Reshaping a minibinder against a GIY-YIG domain protein

The surface this binder covers is rich in arginine and lysine, with a cluster of aromatic residues alongside and an exposed aspartate on a nearby loop. It belongs to a GIY-YIG domain-containing protein, and the 67-residue binder meets it mainly with helix 1, the following loop and helix 3.

Target: MKGTYTLLIKLPRDREIKIGALGEIMFREGGYAYVGSGLKSLEARIERHLREEKRYHWHIDYFLPESKIKKVIYIESDKRKECVIAYKLDEVFSKIEDFGSSDCKCKSHLFFSKHISKLEEKIVSIFREIGSKPRKW

Starting binder: QPLTEAERVRDYIHDELAEVDDYDEVLEEMLRQATDPDVRRVLRAGLKDARYAKRAREEARRRNPRQ

In silico complex, binder last:
Amino acid sequence: MKGTYTLLIKLPRDREIKIGALGEIMFREGGYAYVGSGLKSLEARIERHLREEKRYHWHIDYFLPESKIKKVIYIESDKRKECVIAYKLDEVFSKIEDFGSSDCKCKSHLFFSKHISKLEEKIVSIFREIGSKPRKW
Amino acid sequence: QPLTEAERVRDYIHDELAEVDDYDEVLEEMLRQATDPDVRRVLRAGLKDARYAKRAREEARRRNPRQ
């Protein structure tokens, strides 16, 4: 299927992580939300994020080994909605500048909250607001 | 609403090249052909990330002394 997804991620302690060509970024302990799309195969994209062994390709690939994916929430969609979702998250949560977005107009596709449940609540609300039923992986 | 050429190239990089080995070479060829400044900017951004990832994999395989 085609669609847009969010990864709800827990980082267990403050960490400095080199995020590919973005360089060293200091990440706080807490919850993170990453927004992406899979228009070729949403299933393959999500499964790739869940694999431990994979090639580095996206910025998120450098972040995930240091952290744990807690939930994947997604919608089926023929159109990329990641920038719409990212814009709405940016209104409420701190962003990691240029993360996953250096080739688009969005400021970031990775967002932070000390309390991961707040990210989840807002994401579910956003998906419903844009007329889509959120599904859990 | 139709996508711009730059948006189509960005989608190609993210959807089609995700599992391609040495995709820096694919992007280099595309950059040689591209004339649109926005397309070139997208390709250069992707190429920077692809080259970093390739070097990181090569360094990991060599397993140089670390002490």

All structures and outcomes here are computed predictions, not measurements. Each step makes one or two swaps in the binder and is compared with the reference, the best design so far.

1. R10F with D49V comes out far behind the starting design in the prediction. In helix 1, Arg10 forms a salt bridge with target Asp103, and in helix 3, Asp49 hydrogen-bonds to target His59. Neither hydrophobic replacement can make those bonds. No reliable pose emerges, and the blame could lie with either swap.

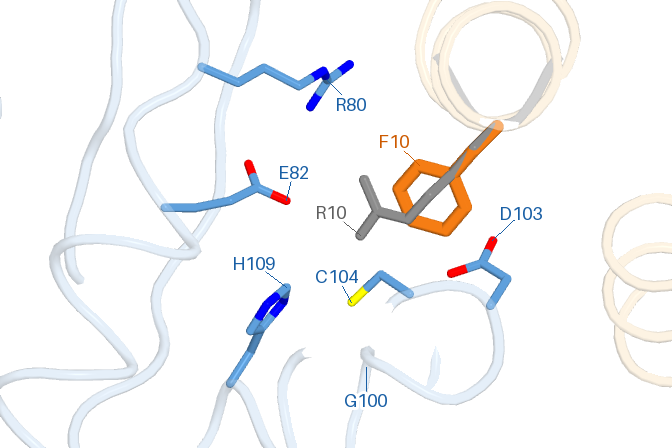
R10F, laid onto the earlier pose near target Arg80, Asp103 and Cys104, with the old side chain gray, the new one orange and target residues blue. The close-ups each come from a single predicted structure, whose polar contacts are dashed; the text counts only contacts that most of the models share.

2. Y23P ranks lower. Tyr23, in helix 2, rests against target His57 and hydrogen-bonds to it. Proline has neither the reach nor a hydrogen-bond donor, which may explain why the model cannot place this variant with confidence.

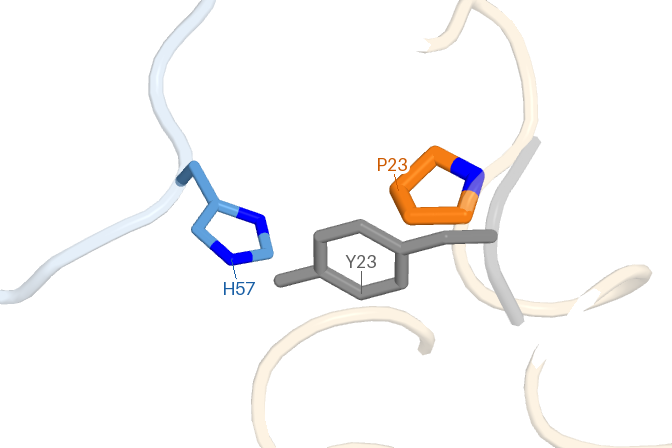
Y23P beside target His57.

3. D15E is expected to be a stronger binder and becomes the reference. Asp15, in helix 1, bonds to the backbone of target Leu39 and pairs with target Arg45 and Arg80. Glutamate keeps the Leu39 and Arg45 bonds, adds one to the Lys40 backbone and leans on Leu39. The extra methylene probably seats the acid better against this loop, although the Arg80 bridge is absent in this model and binder Glu16 stops packing against Lys40.

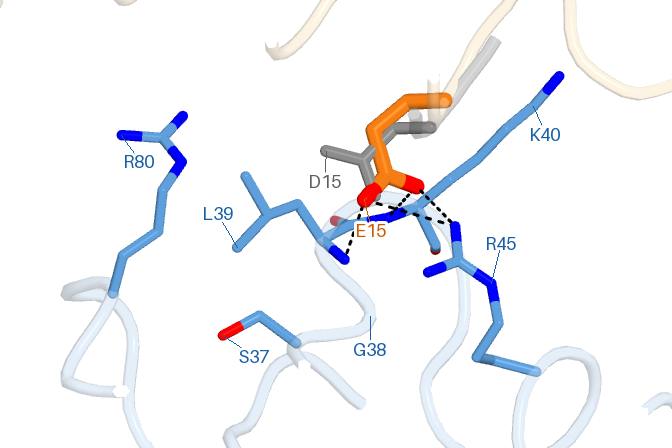
D15E with target Leu39, Lys40, Arg45 and Arg80.

4. R10N plus K48L falls behind in the prediction. Arg10 lies against target Asp103 and Cys104, while the shorter, neutral asparagine touches only Asp103. In helix 3, Leu48 meets target Ala21 just as lysine does. Binder His14 also loses its bond to Asp103, so a looser hold on that loop is a plausible cause, though neither swap is tested alone.

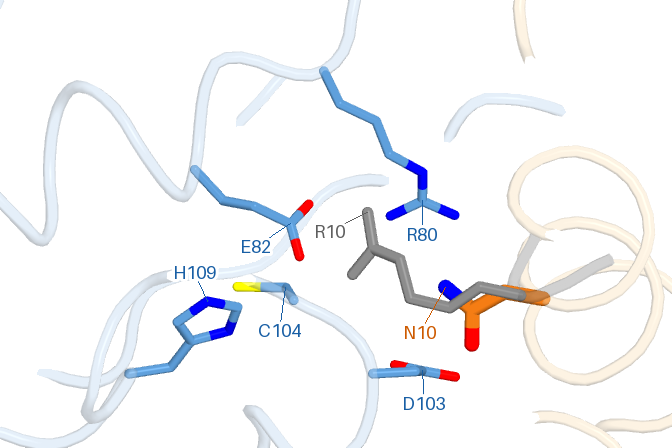
R10N near target Arg80, Asp103 and Cys104.

5. A18D with A60V ranks higher, and both swaps carry forward. Ala18, in the loop after helix 1, simply sits against target His57 and Trp58. Aspartate forms salt bridges with target Arg45 and Arg48 and a hydrogen bond with Trp58, while its backbone bonds to Arg55 and His57. In helix 3, Val60 reaches target Tyr56, where alanine has no steady contact. An acid between two arginines is attractive chemistry, but the gain belongs to the pair.

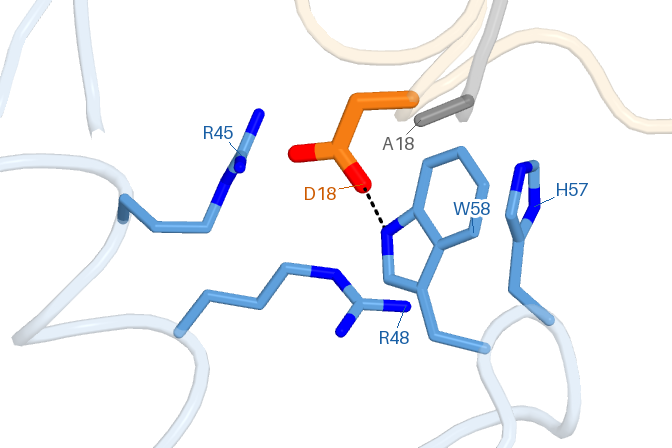
A18D among target Arg45, Arg48, His57 and Trp58.

6. With R10H and A56P, the design is expected to be a much weaker binder. Arg10 now bridges target Glu82 as well as Asp103, a job that the shorter, mostly neutral histidine is poorly suited to. Ala56 lies against target Tyr56, and proline there probably distorts helix 3. The model finds no dependable pose.

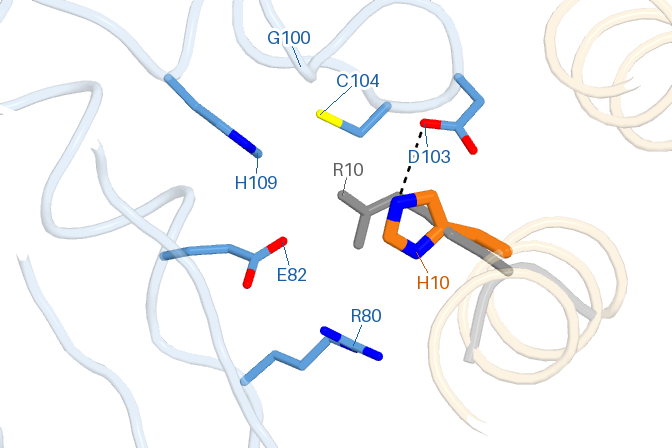
R10H near target Arg80, Glu82 and Asp103.

7. Y23P, now on the updated reference, ranks lower. This time there is a pose to inspect: tyrosine's contact with target His57 is gone, and proline only grazes target Arg55. Some new contacts appear nearby, but binder Asp18 loses its bridge to target Arg45 and binder Ile13 leaves target Trp58. The swap seems to unsettle the neighboring interface too.

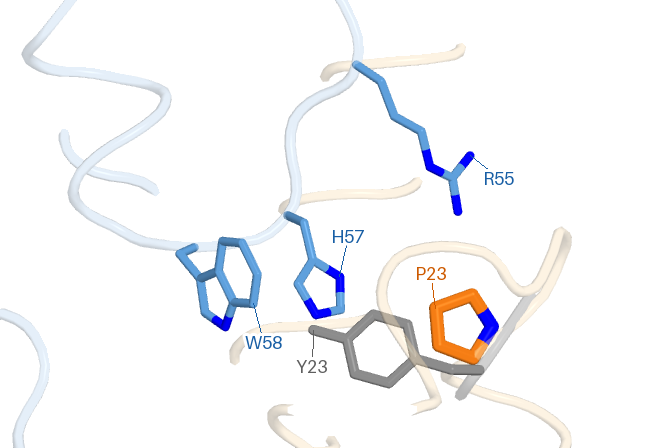
Y23P with target Arg55, His57 and Trp58.

8. The prediction puts L17V with A53E far behind. Leu17, in the loop, bonds to target His57 through its backbone, and a beta-branched valine might alter that loop's shape. Ala53, in helix 3, sits against the same histidine, where glutamate may be too large. Without a trustworthy pose, both explanations are guesses.

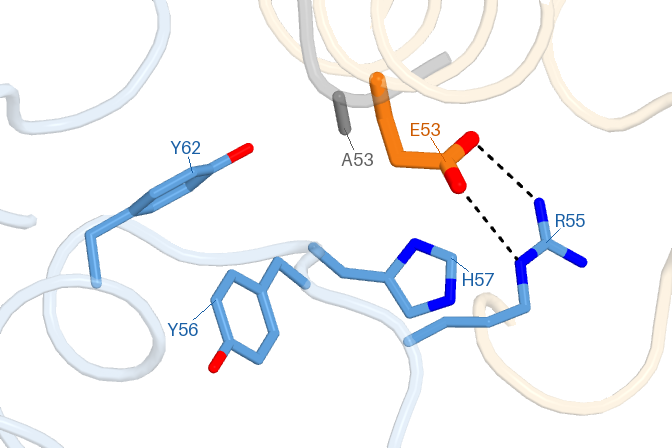
A53E near target Arg55, Tyr56 and His57.

9. E19Y and A45Q together rank much lower, with no convincing placement on the target. Tyrosine removes the loop's salt bridge from Glu19 to target Arg55. Ala45, in helix 3, fits against target Ser102 and Asp103, which glutamine could crowd.

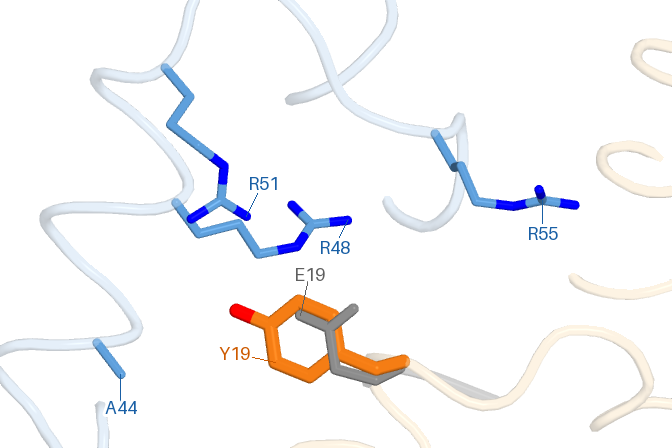
E19Y near target Arg48, Arg51 and Arg55.

10. D49T with A53Y is expected to bind far more weakly. Asp49 hydrogen-bonds to target His59 and Ser102, and threonine offers less reach and no charge. Tyrosine puts a large ring where Ala53 meets target His57. The pose is uncertain, but as in step 8, a design that enlarges position 53 fares badly.

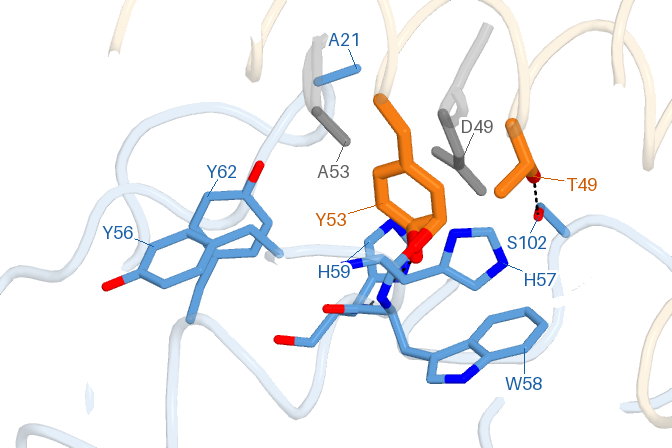
A53Y and D49T near target Tyr56, His57, His59 and Ser102.

11. I13P with E15D comes out far behind in the prediction, and no credible complex is found. Ile13 packs against target Trp58, and proline would both shrink that contact and disrupt helix 1. E15D reverses step 3, shortening an acid that here holds the target's Leu39 and Lys40 backbone, Arg45 and Arg80. Aspartate still allows a pose in the starting design, so the proline is the likelier reason for losing it.

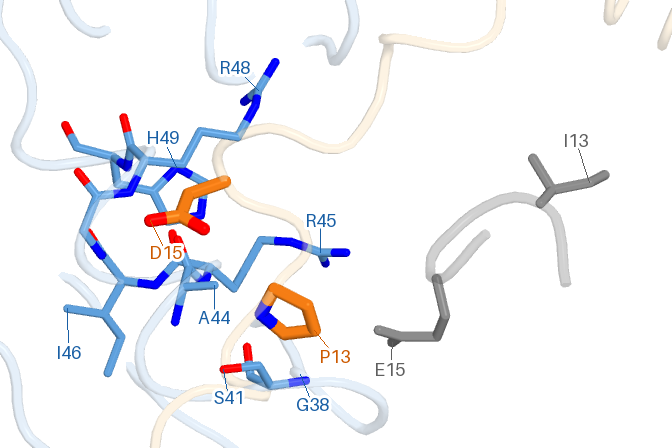
E15D and I13P, laid onto the earlier pose near target Gly38, Arg45 and Arg48.

12. H14L plus D18P ranks far lower. Leucine cannot reproduce the hydrogen bond from His14, in helix 1, to target Asp103. Proline removes the Asp18 charge that pairs with target Arg45 and Arg48, and also restricts the loop. Either loss could account for the lack of a reliable pose.

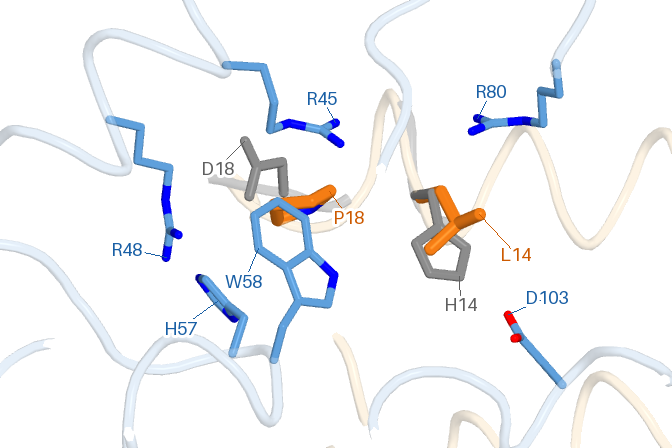
D18P and H14L with target Arg45, Arg48, Trp58 and Asp103.

13. A much weaker binder is expected from D21Q with Y52D. In the loop, Asp21 has a salt bridge to target Arg55, which glutamine only brushes. In helix 3, Tyr52 covers target Lys18, Gly20 and Ala21 and hydrogen-bonds to Lys18, whereas aspartate reaches only Ala21. Losing a charge pair and a broad ring contact together probably explains the drop.

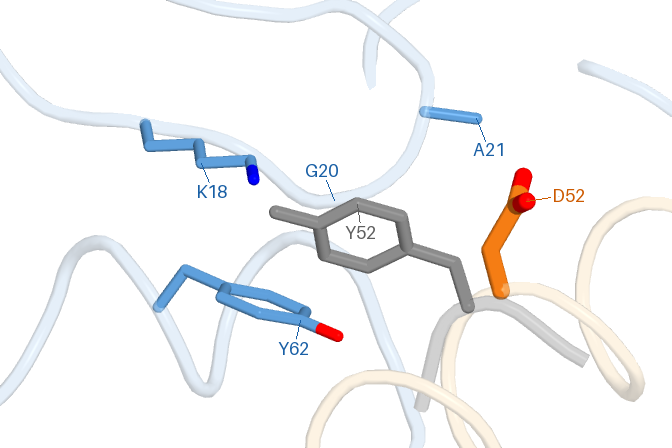
Y52D beside target Lys18, Gly20 and Ala21.

14. L17F with R57L lands far behind in the prediction, without a settled pose. Arg57, in helix 3, donates a hydrogen bond to the backbone of target Tyr56, which a leucine side chain cannot do. Leu17 binds the target only through its backbone, so the contacts say little about phenylalanine there.

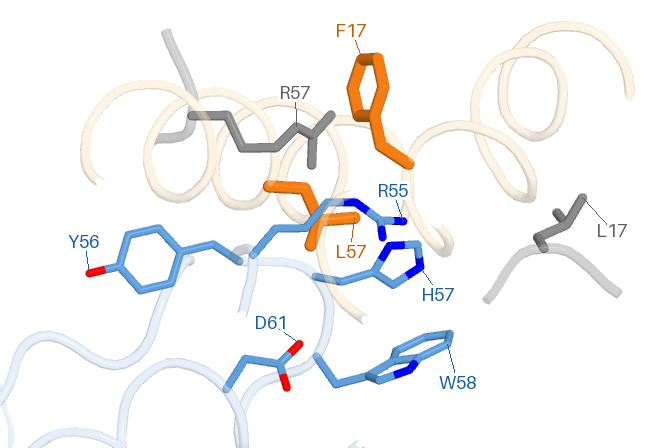
R57L and L17F, laid onto the earlier pose near target Tyr56, His57 and Trp58.

15. K48L with R57F ranks much lower, and its placement is unreliable. Phenylalanine also cannot make Arg57's bond to the target's Tyr56 backbone. Since Leu48 keeps its contact with target Ala21 in step 4, suspicion leans toward position 57, though K48L may contribute.

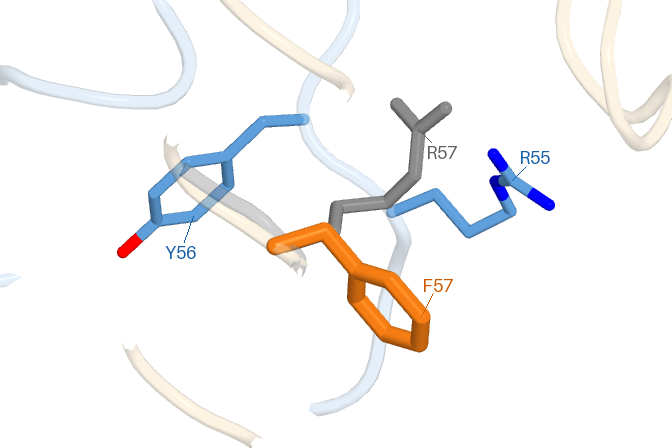
R57F near target Arg55 and Tyr56.

16. Y23R with Y52H comes out ahead in the prediction and becomes the reference. Where Tyr23 rests on target His57, arginine bonds to that residue's backbone and lies against target Trp58, a good partner for a flat, positive group. His52 keeps a ring over target Gly20 and Ala21 but gives up Lys18. Binder Glu19 gains contacts with target Arg48 and His57, while binder residues 17 and 18 lose their backbone bonds to His57. How much each swap contributes is unresolved.

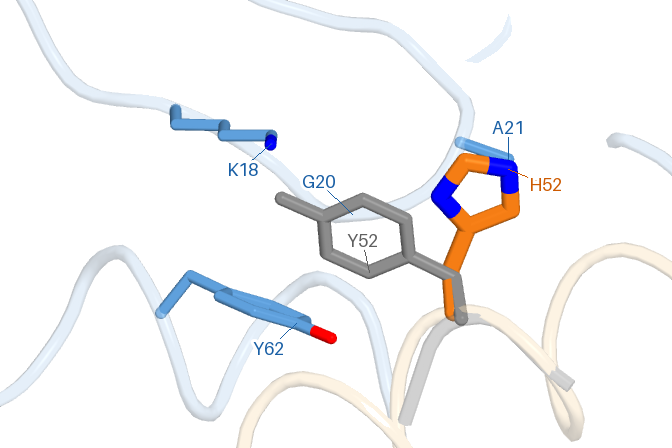
Y52H beside target Lys18, Gly20 and Ala21.

The design from step 16 is the best overall. It carries D15E, A18D, Y23R, Y52H and A60V, ranks far higher than the start and has a confidently predicted interface, although Val60 no longer shows a steady target contact.

Final binder: QPLTEAERVRDYIHEELDEVDDRDEVLEEMLRQATDPDVRRVLRAGLKDARHAKRAREEVRRRNPRQ

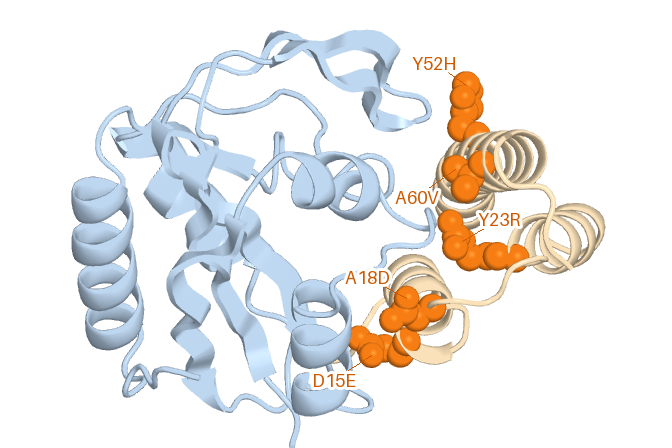
The final complex, with the target pale blue, the binder pale orange and side chains changed from the start as orange spheres.

For this target, the predictions favor acids along the binder's first helix and loop. Glu15 holds the target's Leu39 and Lys40 backbone, Arg45 and Arg80, while Asp18 pairs with Arg45 and Arg48. Binder Asp11, Glu16, Glu19 and Asp21 meet target Arg80, Lys40, Arg51 and Arg55, respectively. Target Asp103 is served by binder Arg10 and His14, and target Trp58 by binder Ile13 and a long side chain at 23, here arginine.

On helix 3, the favored pattern is small residues at 45, 53 and 56, aspartate at 49 for target His59 and Ser102, a ring at 52 over target Gly20 and Ala21, and arginine at 57 for the target's Tyr56 backbone. The predictions argue against prolines in the contacting helices or loop, bulk at the close-fitting alanines, and hydrophobic replacements for bonded polar residues. Most of these preferences rest on paired swaps, with only D15E and Y23P tested alone.